Biochemist: The target is a MarR family DNA-binding transcriptional regulator from Corynebacterium.

Target sequence: MLLKRVRGARITRQLDLTFNESLVLSTIRDNPGITSGDIAEHLQSDKSTISRQLATLHTRGYVDKRKRDGNHRINDLALTSAGARALEQADDTWIRLTEAQLEGWTQREKDDFLALLRKFNAPR

Starting minibinder sequence: SKEKEAIKKAGRILIAIIAMAANELAKAIASGDPKALKKASKQLKMATDNLERFLKDPKKYVEEKKKQ

Structure prediction before any mutation:
């Protein structure tokens, strides 16, 4: 088992953000002016799922929406200061959790894990 | 230095994101849901590609991520 599902679920309940919510926020941070439709395509996720996540993140004050040139059908998305802080806190927590999980691993085991990931993702 | 610490932290978060994506793939395999499997596989590929970009030029990677 690469990671324990129970451990991940327990930690998600203590964080302001789930892993998927943090992917949404980091996508907005890295792609200024991105639309919700582009996020759904970028993350290979349902448009309805992304729309729901964005509504939640907007309600929590983590994302701003901006209307373009009087056209209310397209919204440019940006992180708020609170959203950027929440994303950084989530990143720090995931670093700690991952390093704790890997603490008992030898360097060889870590290298083998990376090599297997590269093999899995290789074209062909 | 602050640049060295930023590079170090970027590497640590990239590995953590890969670990989380690998866990999502394991969950997708267990579920048998083809849609979840496609999503998890794509996210793992993106995470791995980002790590490879970072390893090629860590300073450039960090500079590109400093946008506000």
């Amino acid at each position: 088992m690469l990671l324990k599902r129970v451990r991940g679920a327990r930690i998600t309940r203590q964080l302001d953000l789930t892993f998927n919510e943090s992917l949404v926020l980091s996508t907005i941070r890295d792609n200024p002016g991105i639309t919700s439709g582009d996020i759904a395509e970028h993350l290979q996720s349902d448009k309805s799922t992304i729309s729901r996540q964005l509504a939640t993140l907007h309600t929590r004050g983590y994302v701003d929406k901006r209307k373009r040139d009087g056209n209310h059908r397209i919204n440019d998305l940006a992180l708020t200061s609170a959203g950027a802080r929440a994303l950084e806190q989530a990143d720090d927590t995931w670093i700690r959790l991952t390093e704790a999980q890997l603490e008992g691993w030898t360097q060889r085991e870590k290298d083998d894990f990376l090599a297997l990931l590269r093999k899995f993702n290789a074209p062909r | 230095s602050k640049e060295k610490e930023a590079i170090k932290k970027a590497g640590r978060i990239l590995i953590a994101i890969i670990a989380m994506a690998a866990n999502e793939l394991a969950k997708a395999i267990a579920s048998g849901d083809p849609k979840a499997l496609k999503k998890a596989s794509k996210q793992l590929k993106m995470a791995t590609d980002n790590l490879e970009r970072f390893l090629k030029d860590p300073k450039k990677y960090v500079e590109e991520k400093k946008k506000q």

Structural biologist: Every structure and binding outcome here is computed, and nothing has been measured.

Biochemist: What does the binder swap K38Q do?

Structural biologist: Predicted binding is essentially unchanged. Neither lysine nor glutamine at this spot on helix 2 makes a lasting contact with the target, so the lost charge seems to matter little. The starting sequence remains the best design so far.

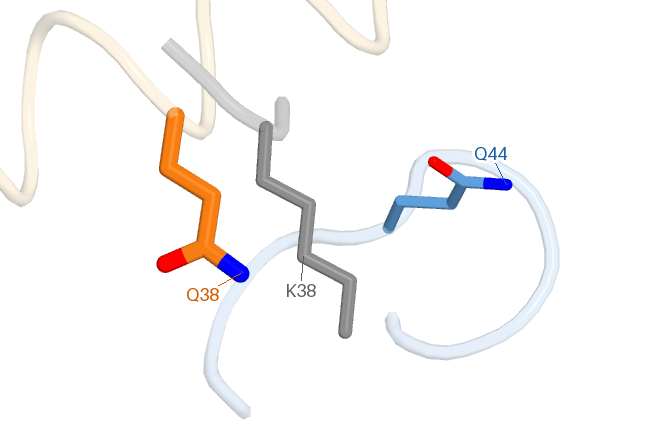
The binder swap K38Q near target Q44, with the old side chain gray, the new one orange and target residues blue. These views use one predicted model apiece and draw its polar contacts as dashes; a bond that most other predictions lack is treated as absent in the text.

Biochemist: And K42R, further along that helix?

Structural biologist: It is predicted to be harmless, but no gain, and is not kept. Both long, positive side chains rest against target Q44.

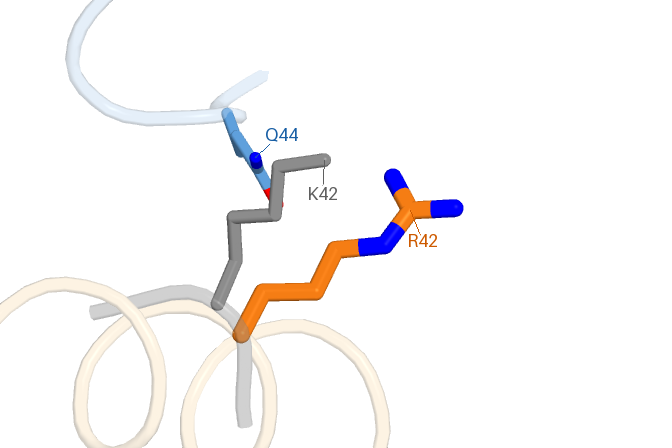
K42R beside target Q44.

Biochemist: What about R12S in helix 1?

Structural biologist: Predicted binding is greatly reduced, so R12 stays. The arginine lies against target I95 and forms a salt bridge with target E99. With serine, the binder cannot be placed reliably on the target. Presumably it is too short for the packing, and it has no charge to offer the glutamate.

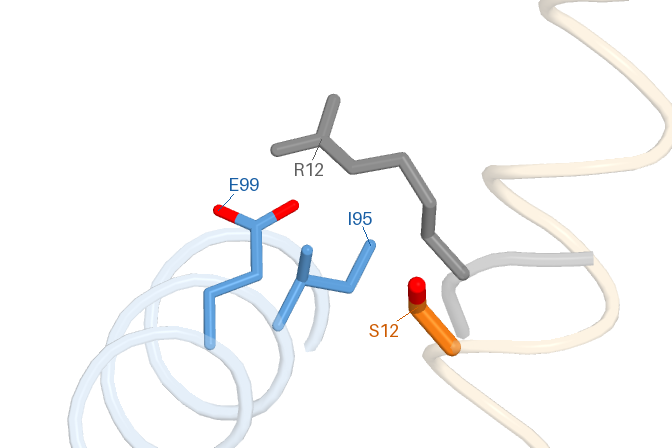
R12S with target I95 and E99.

Biochemist: How does the L25A mutant fare?

Structural biologist: Predicted binding is about the same, and the swap is set aside. Neither residue at this helix 1 position touches the target consistently. Binder K42 picks up a hydrogen bond to target Q44, with no evident benefit.

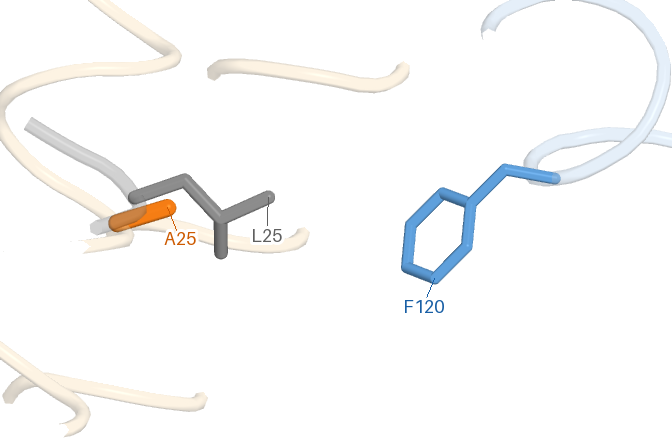
L25A near target F120.

Biochemist: What happens with T48I, on helix 2?

Structural biologist: The predicted effect is positive, and this becomes the best design so far. Threonine made a hydrogen bond to target N121. Isoleucine gives that up and packs against target L117, F120 and N121. Covering this largely hydrophobic patch is probably worth more than the polar contact.

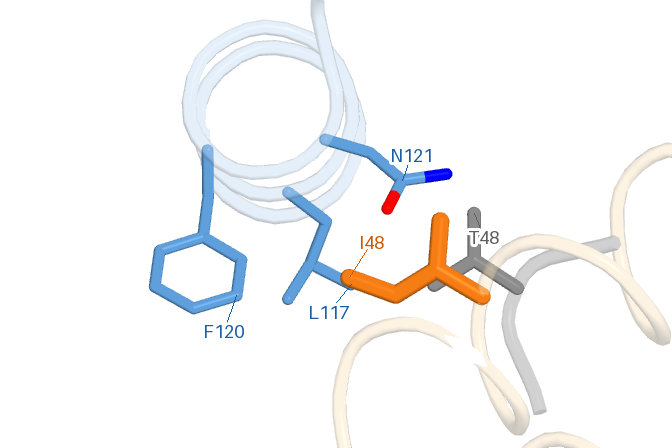
T48I with target L117, F120 and N121.

Biochemist: With I48 in place, what does A21R do?

Structural biologist: This mutant is expected to be a stronger binder, and is carried forward. Alanine, on helix 1, only grazed target F19. Arginine lays its long stem against that ring and hydrogen-bonds to target N20, so its reach may be what helps.

Other contacts shift too. Binder I17 now meets target F19 and L23, and binder Q43 bonds to the backbone of target Q44. Meanwhile binder K9, A16 and A19 lose their contacts with target E88, I95 and T98, respectively.

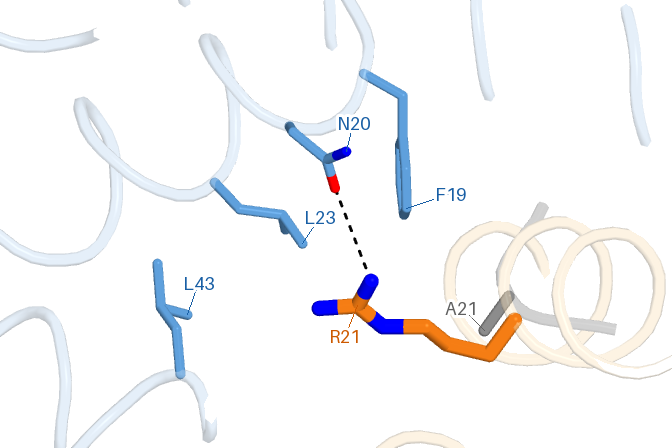
A21R with target F19, N20, L23 and L43.

Biochemist: What about Q43F in the binder's helix 2?

Structural biologist: It is predicted to be harmful, and is dropped. Glutamine hydrogen-bonds to the backbone of target L43 and Q44, where a helix gives way to a loop. Phenylalanine packs against the same residues but cannot make those bonds, which likely explains the loss. It is not rescued by binder K9 regaining its salt bridge to target E88, or by binder K42 leaning on target Q44.

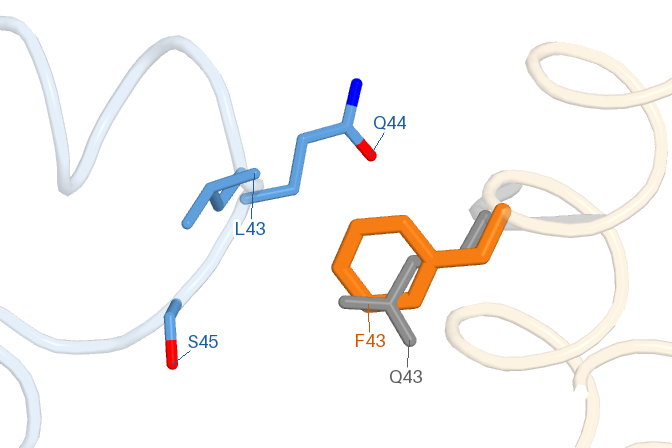
Q43F with target L43, Q44 and S45.

Biochemist: And I13N, back on helix 1?

Structural biologist: The predicted effect is strongly negative, so isoleucine stays. It sits against target D91 and I95, whereas asparagine scarcely reaches them. Despite the nearby aspartate, this site appears to need a nonpolar side chain.

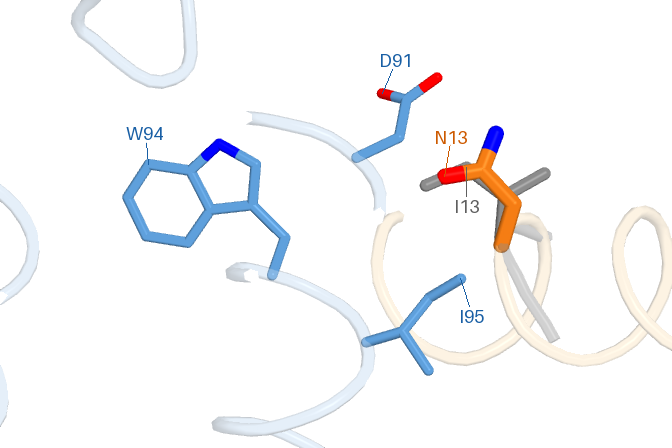
I13N with target D91, W94 and I95.

Biochemist: How does a mutant combining A16E, K39L, K65E and Q68M do?

Structural biologist: It is expected to be a much weaker binder, and none of the swaps is kept. Beforehand, binder A16 in helix 1 nestled against target W94 and T98, and binder K39 in helix 2 touched target S45. Binder K65 in helix 3 lay on target D30, and the terminal Q68 on target D30 and N31.

Afterwards, no dependable binding arrangement emerges. Glutamate could be too large and charged for the space at 16, and at 65 it could repel target D30, but the blame cannot be pinned on any one swap.

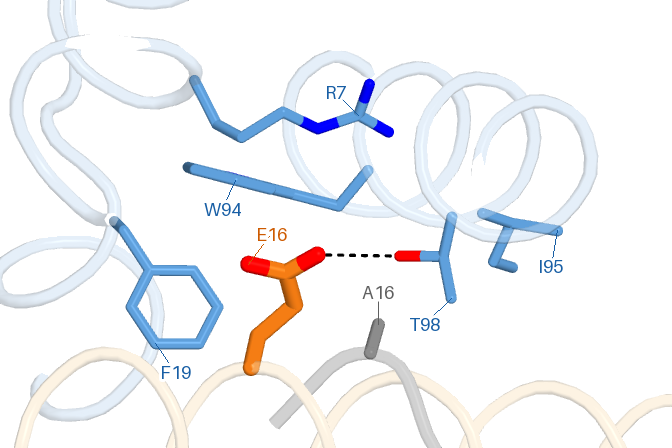
A16E with target R7, F19, W94, I95 and T98.

Biochemist: What does L25M do?

Structural biologist: Predicted binding is effectively unchanged, so leucine is retained. In the best design so far, L25 does touch target F120, and the similarly hydrophobic methionine does the same. Added contacts from binder I18 to target F113 and from binder I48 to target F120 bring no clear advantage.

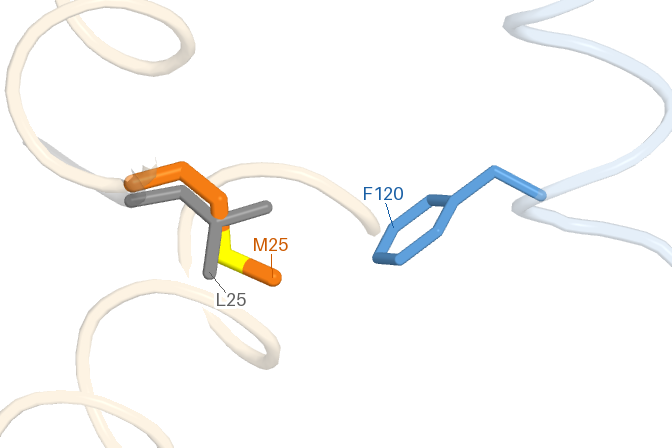
L25M beside target F120.

Biochemist: And R21I, E24S, K45M and I48M together?

Structural biologist: The set is predicted to be roughly neutral, and is not adopted. On helix 1, I21 still covers target F19 but lacks the bond to target N20, and S24 loses the glutamate's faint contact with both. On helix 2, K45 packed against target F120 and N121 and bonded to the F120 backbone, while M45 just brushes N121. M48 moves from target L117 and N121 to L114, L117 and R118.

Elsewhere, binder A16, A19 and K42 gain packing, while binder I17 and I18 lose some and binder Q43 loses its bond to target Q44. Gains and losses may cancel, so no single swap can be called harmless.

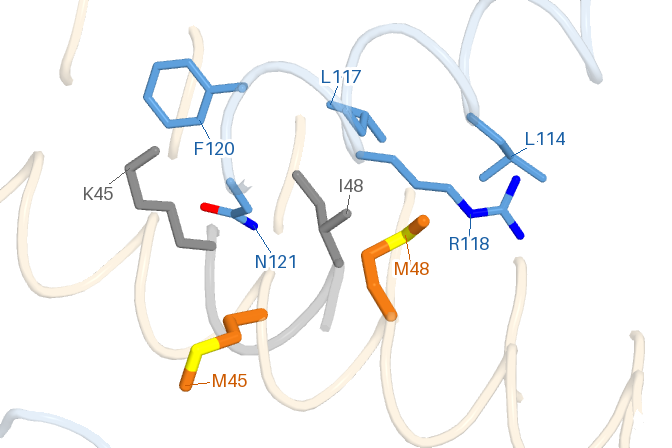
I48M and K45M with target L114, L117, R118, F120 and N121.

Biochemist: What comes of I17L, in helix 1?

Structural biologist: Predicted binding is sharply reduced, and I17 stays. Both isomers pack against target F19 and L23, and the only contact lost is between binder M46 and target L43. That hardly explains so large a drop, though isoleucine's branching close to the backbone may fit better here.

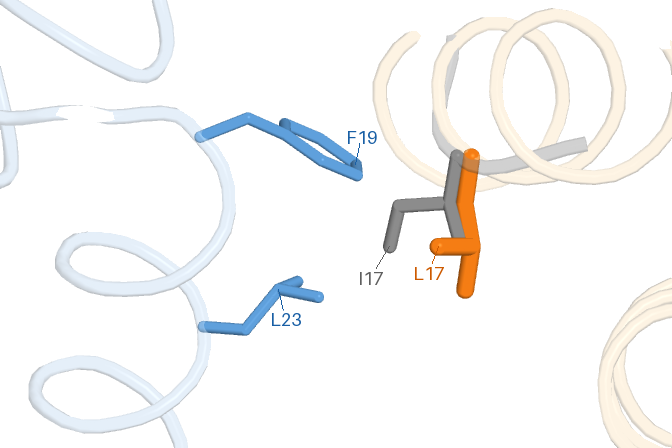
I17L with target F19 and L23.

Biochemist: What about M46K itself?

Structural biologist: The predicted effect is negligible, and the swap is not kept. Methionine, on helix 2, packs against target L43 and Q44, while lysine only skims target H42 and Q44. Binder Q43 gains some packing on target Q44. Close contact from position 46 seems dispensable.

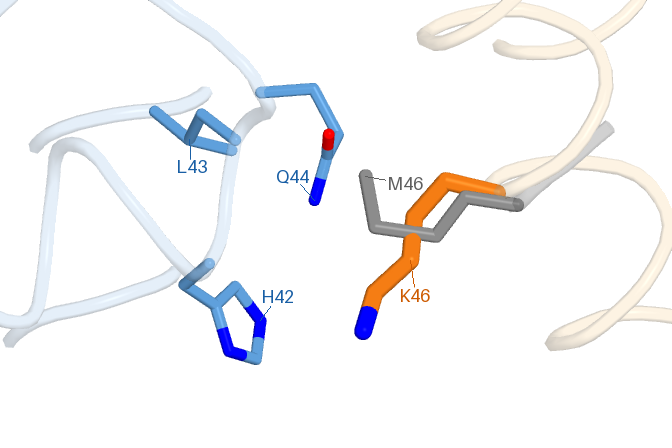
M46K with target H42, L43 and Q44.

Biochemist: How does I13L turn out?

Structural biologist: Predicted binding is improved, making this the best design so far. Leucine touches target D91 and I95 just as isoleucine did, so the contacts don't reveal why. It may fit more snugly, and it generally favors a helix more. The same exchange was predicted to be very harmful at 17, so the two isomers cannot be assumed equivalent.

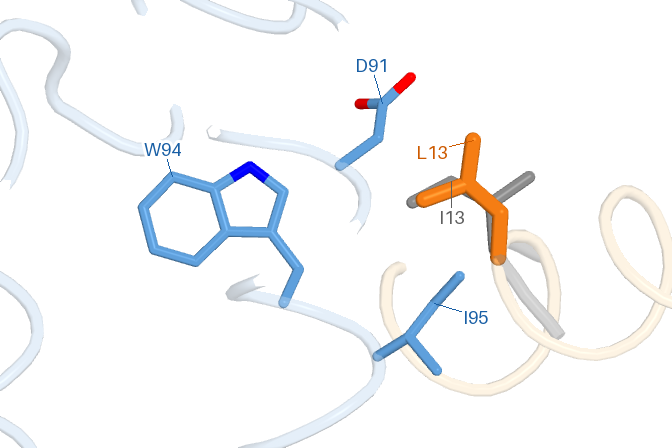
I13L with target D91, W94 and I95.

Biochemist: And L13H at that position?

Structural biologist: It is predicted to be very harmful, so L13 remains. Histidine keeps the packing on target D91 and I95 and even adds a hydrogen bond to D91. Taken with asparagine, this suggests that a polar group here costs more to bury than a hydrogen bond repays.

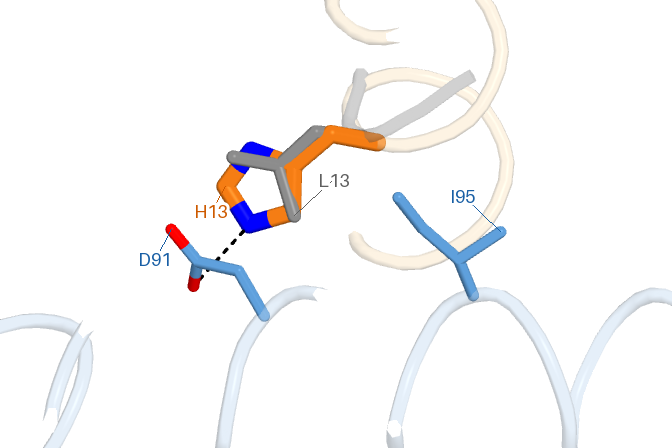
L13H with target D91 and I95.

Biochemist: What does I15F do, also on helix 1?

Structural biologist: The predicted effect is negative, and this mutant is set aside. Isoleucine makes only glancing contact with target T98 and L102, whereas phenylalanine packs against target L102 and F113. The fuller contact does not account for the loss; perhaps the ring is awkward to accommodate in this sequence.

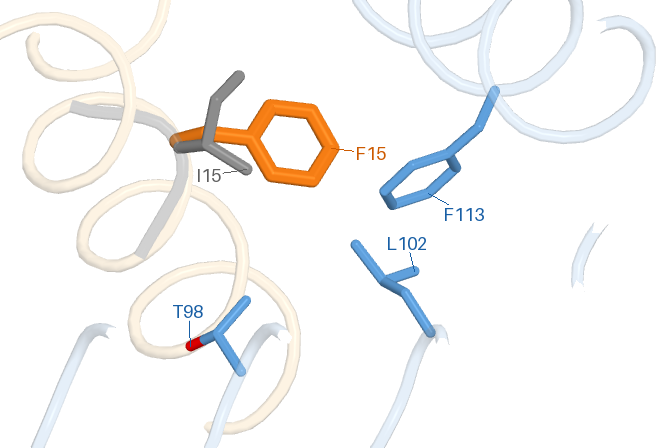
I15F with target T98, L102 and F113.

Biochemist: What about I15F together with A19V, M46V and E52D?

Structural biologist: This mutant is expected to be a stronger binder, and all four swaps are kept. On helix 1, F15 now lies against target L102 and K110, and V19 packs on target T98, which alanine hardly reached. On helix 2, V46 only brushes target H42 and Q44, where methionine packed on both and on L43. D52 keeps the salt bridge to target R118 without the glutamate's packing.

Binder I18 shifts from target L117 to L114, and binder M20 and A22 gain target T98 and F113, respectively. Binder A16 loses target W94, and binder L44 loses target F120. Since I15F alone was predicted to be harmful, the gain depends on one or more of its companions, but which is unresolved.

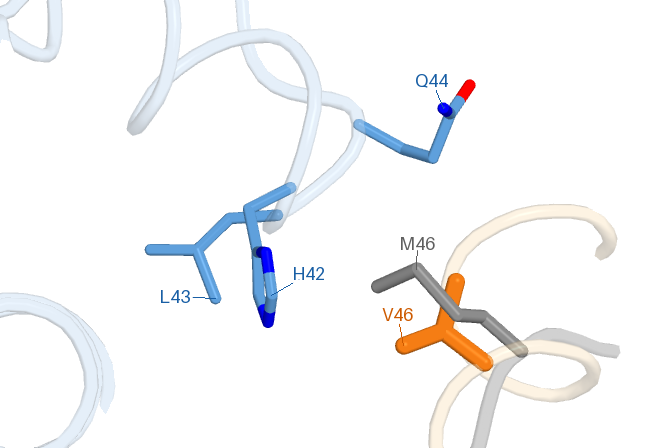
M46V with target H42, L43 and Q44.

Biochemist: Which design is best overall?

Structural biologist: That one, carrying I13L, I15F, A19V, A21R, M46V, T48I and E52D. It is expected to be a much stronger binder than the start, and its interface is predicted with confidence.

Final sequence: SKEKEAIKKAGRLLFAIIVMRANELAKAIASGDPKALKKASKQLKVAIDNLDRFLKDPKKYVEEKKKQ

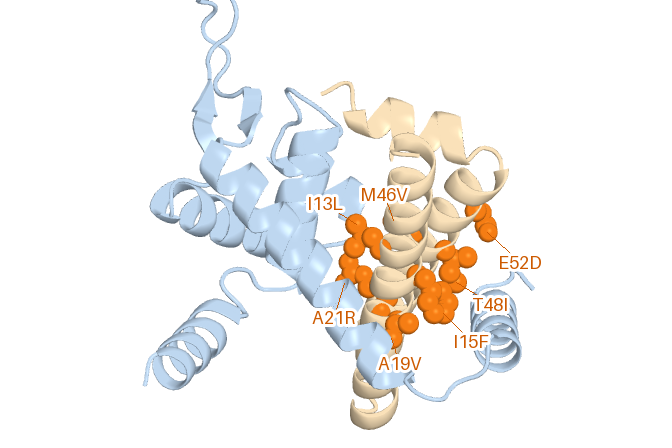
The whole final complex, with the target pale blue, the binder pale orange and side chains that differ from the start as orange spheres.

Biochemist: So what does this target want from a binder?

Structural biologist: The predictions favor a largely hydrophobic face on helix 1, supported by helix 2 and a few well-placed polar groups. On helix 1, they favor arginine at 12 for target I95 and E99, leucine at 13 for target D91 and I95, and isoleucine at 17 for target F19 and L23. Arginine at 21 suits target F19 and N20. Phenylalanine at 15 and valine at 19, facing target L102 and T98, are supported only as part of a combination.

On helix 2, they favor glutamine at 43 for the backbone of target L43 and Q44, and a hydrophobic residue such as isoleucine at 48 for target L117. An acidic residue at 52 pairs with target R118, though its importance was not isolated. Binder positions 25, 38, 42 and 46 look tolerant of the swaps tried.

The predictions argue against serine at 12, polar residues at 13, leucine at 17, and phenylalanine at 43 or on its own at 15. More tentatively, they discourage acidic residues at 16 and 65. Throughout, they seem to reward a side chain whose shape and polarity suit its site more than one that merely adds contact.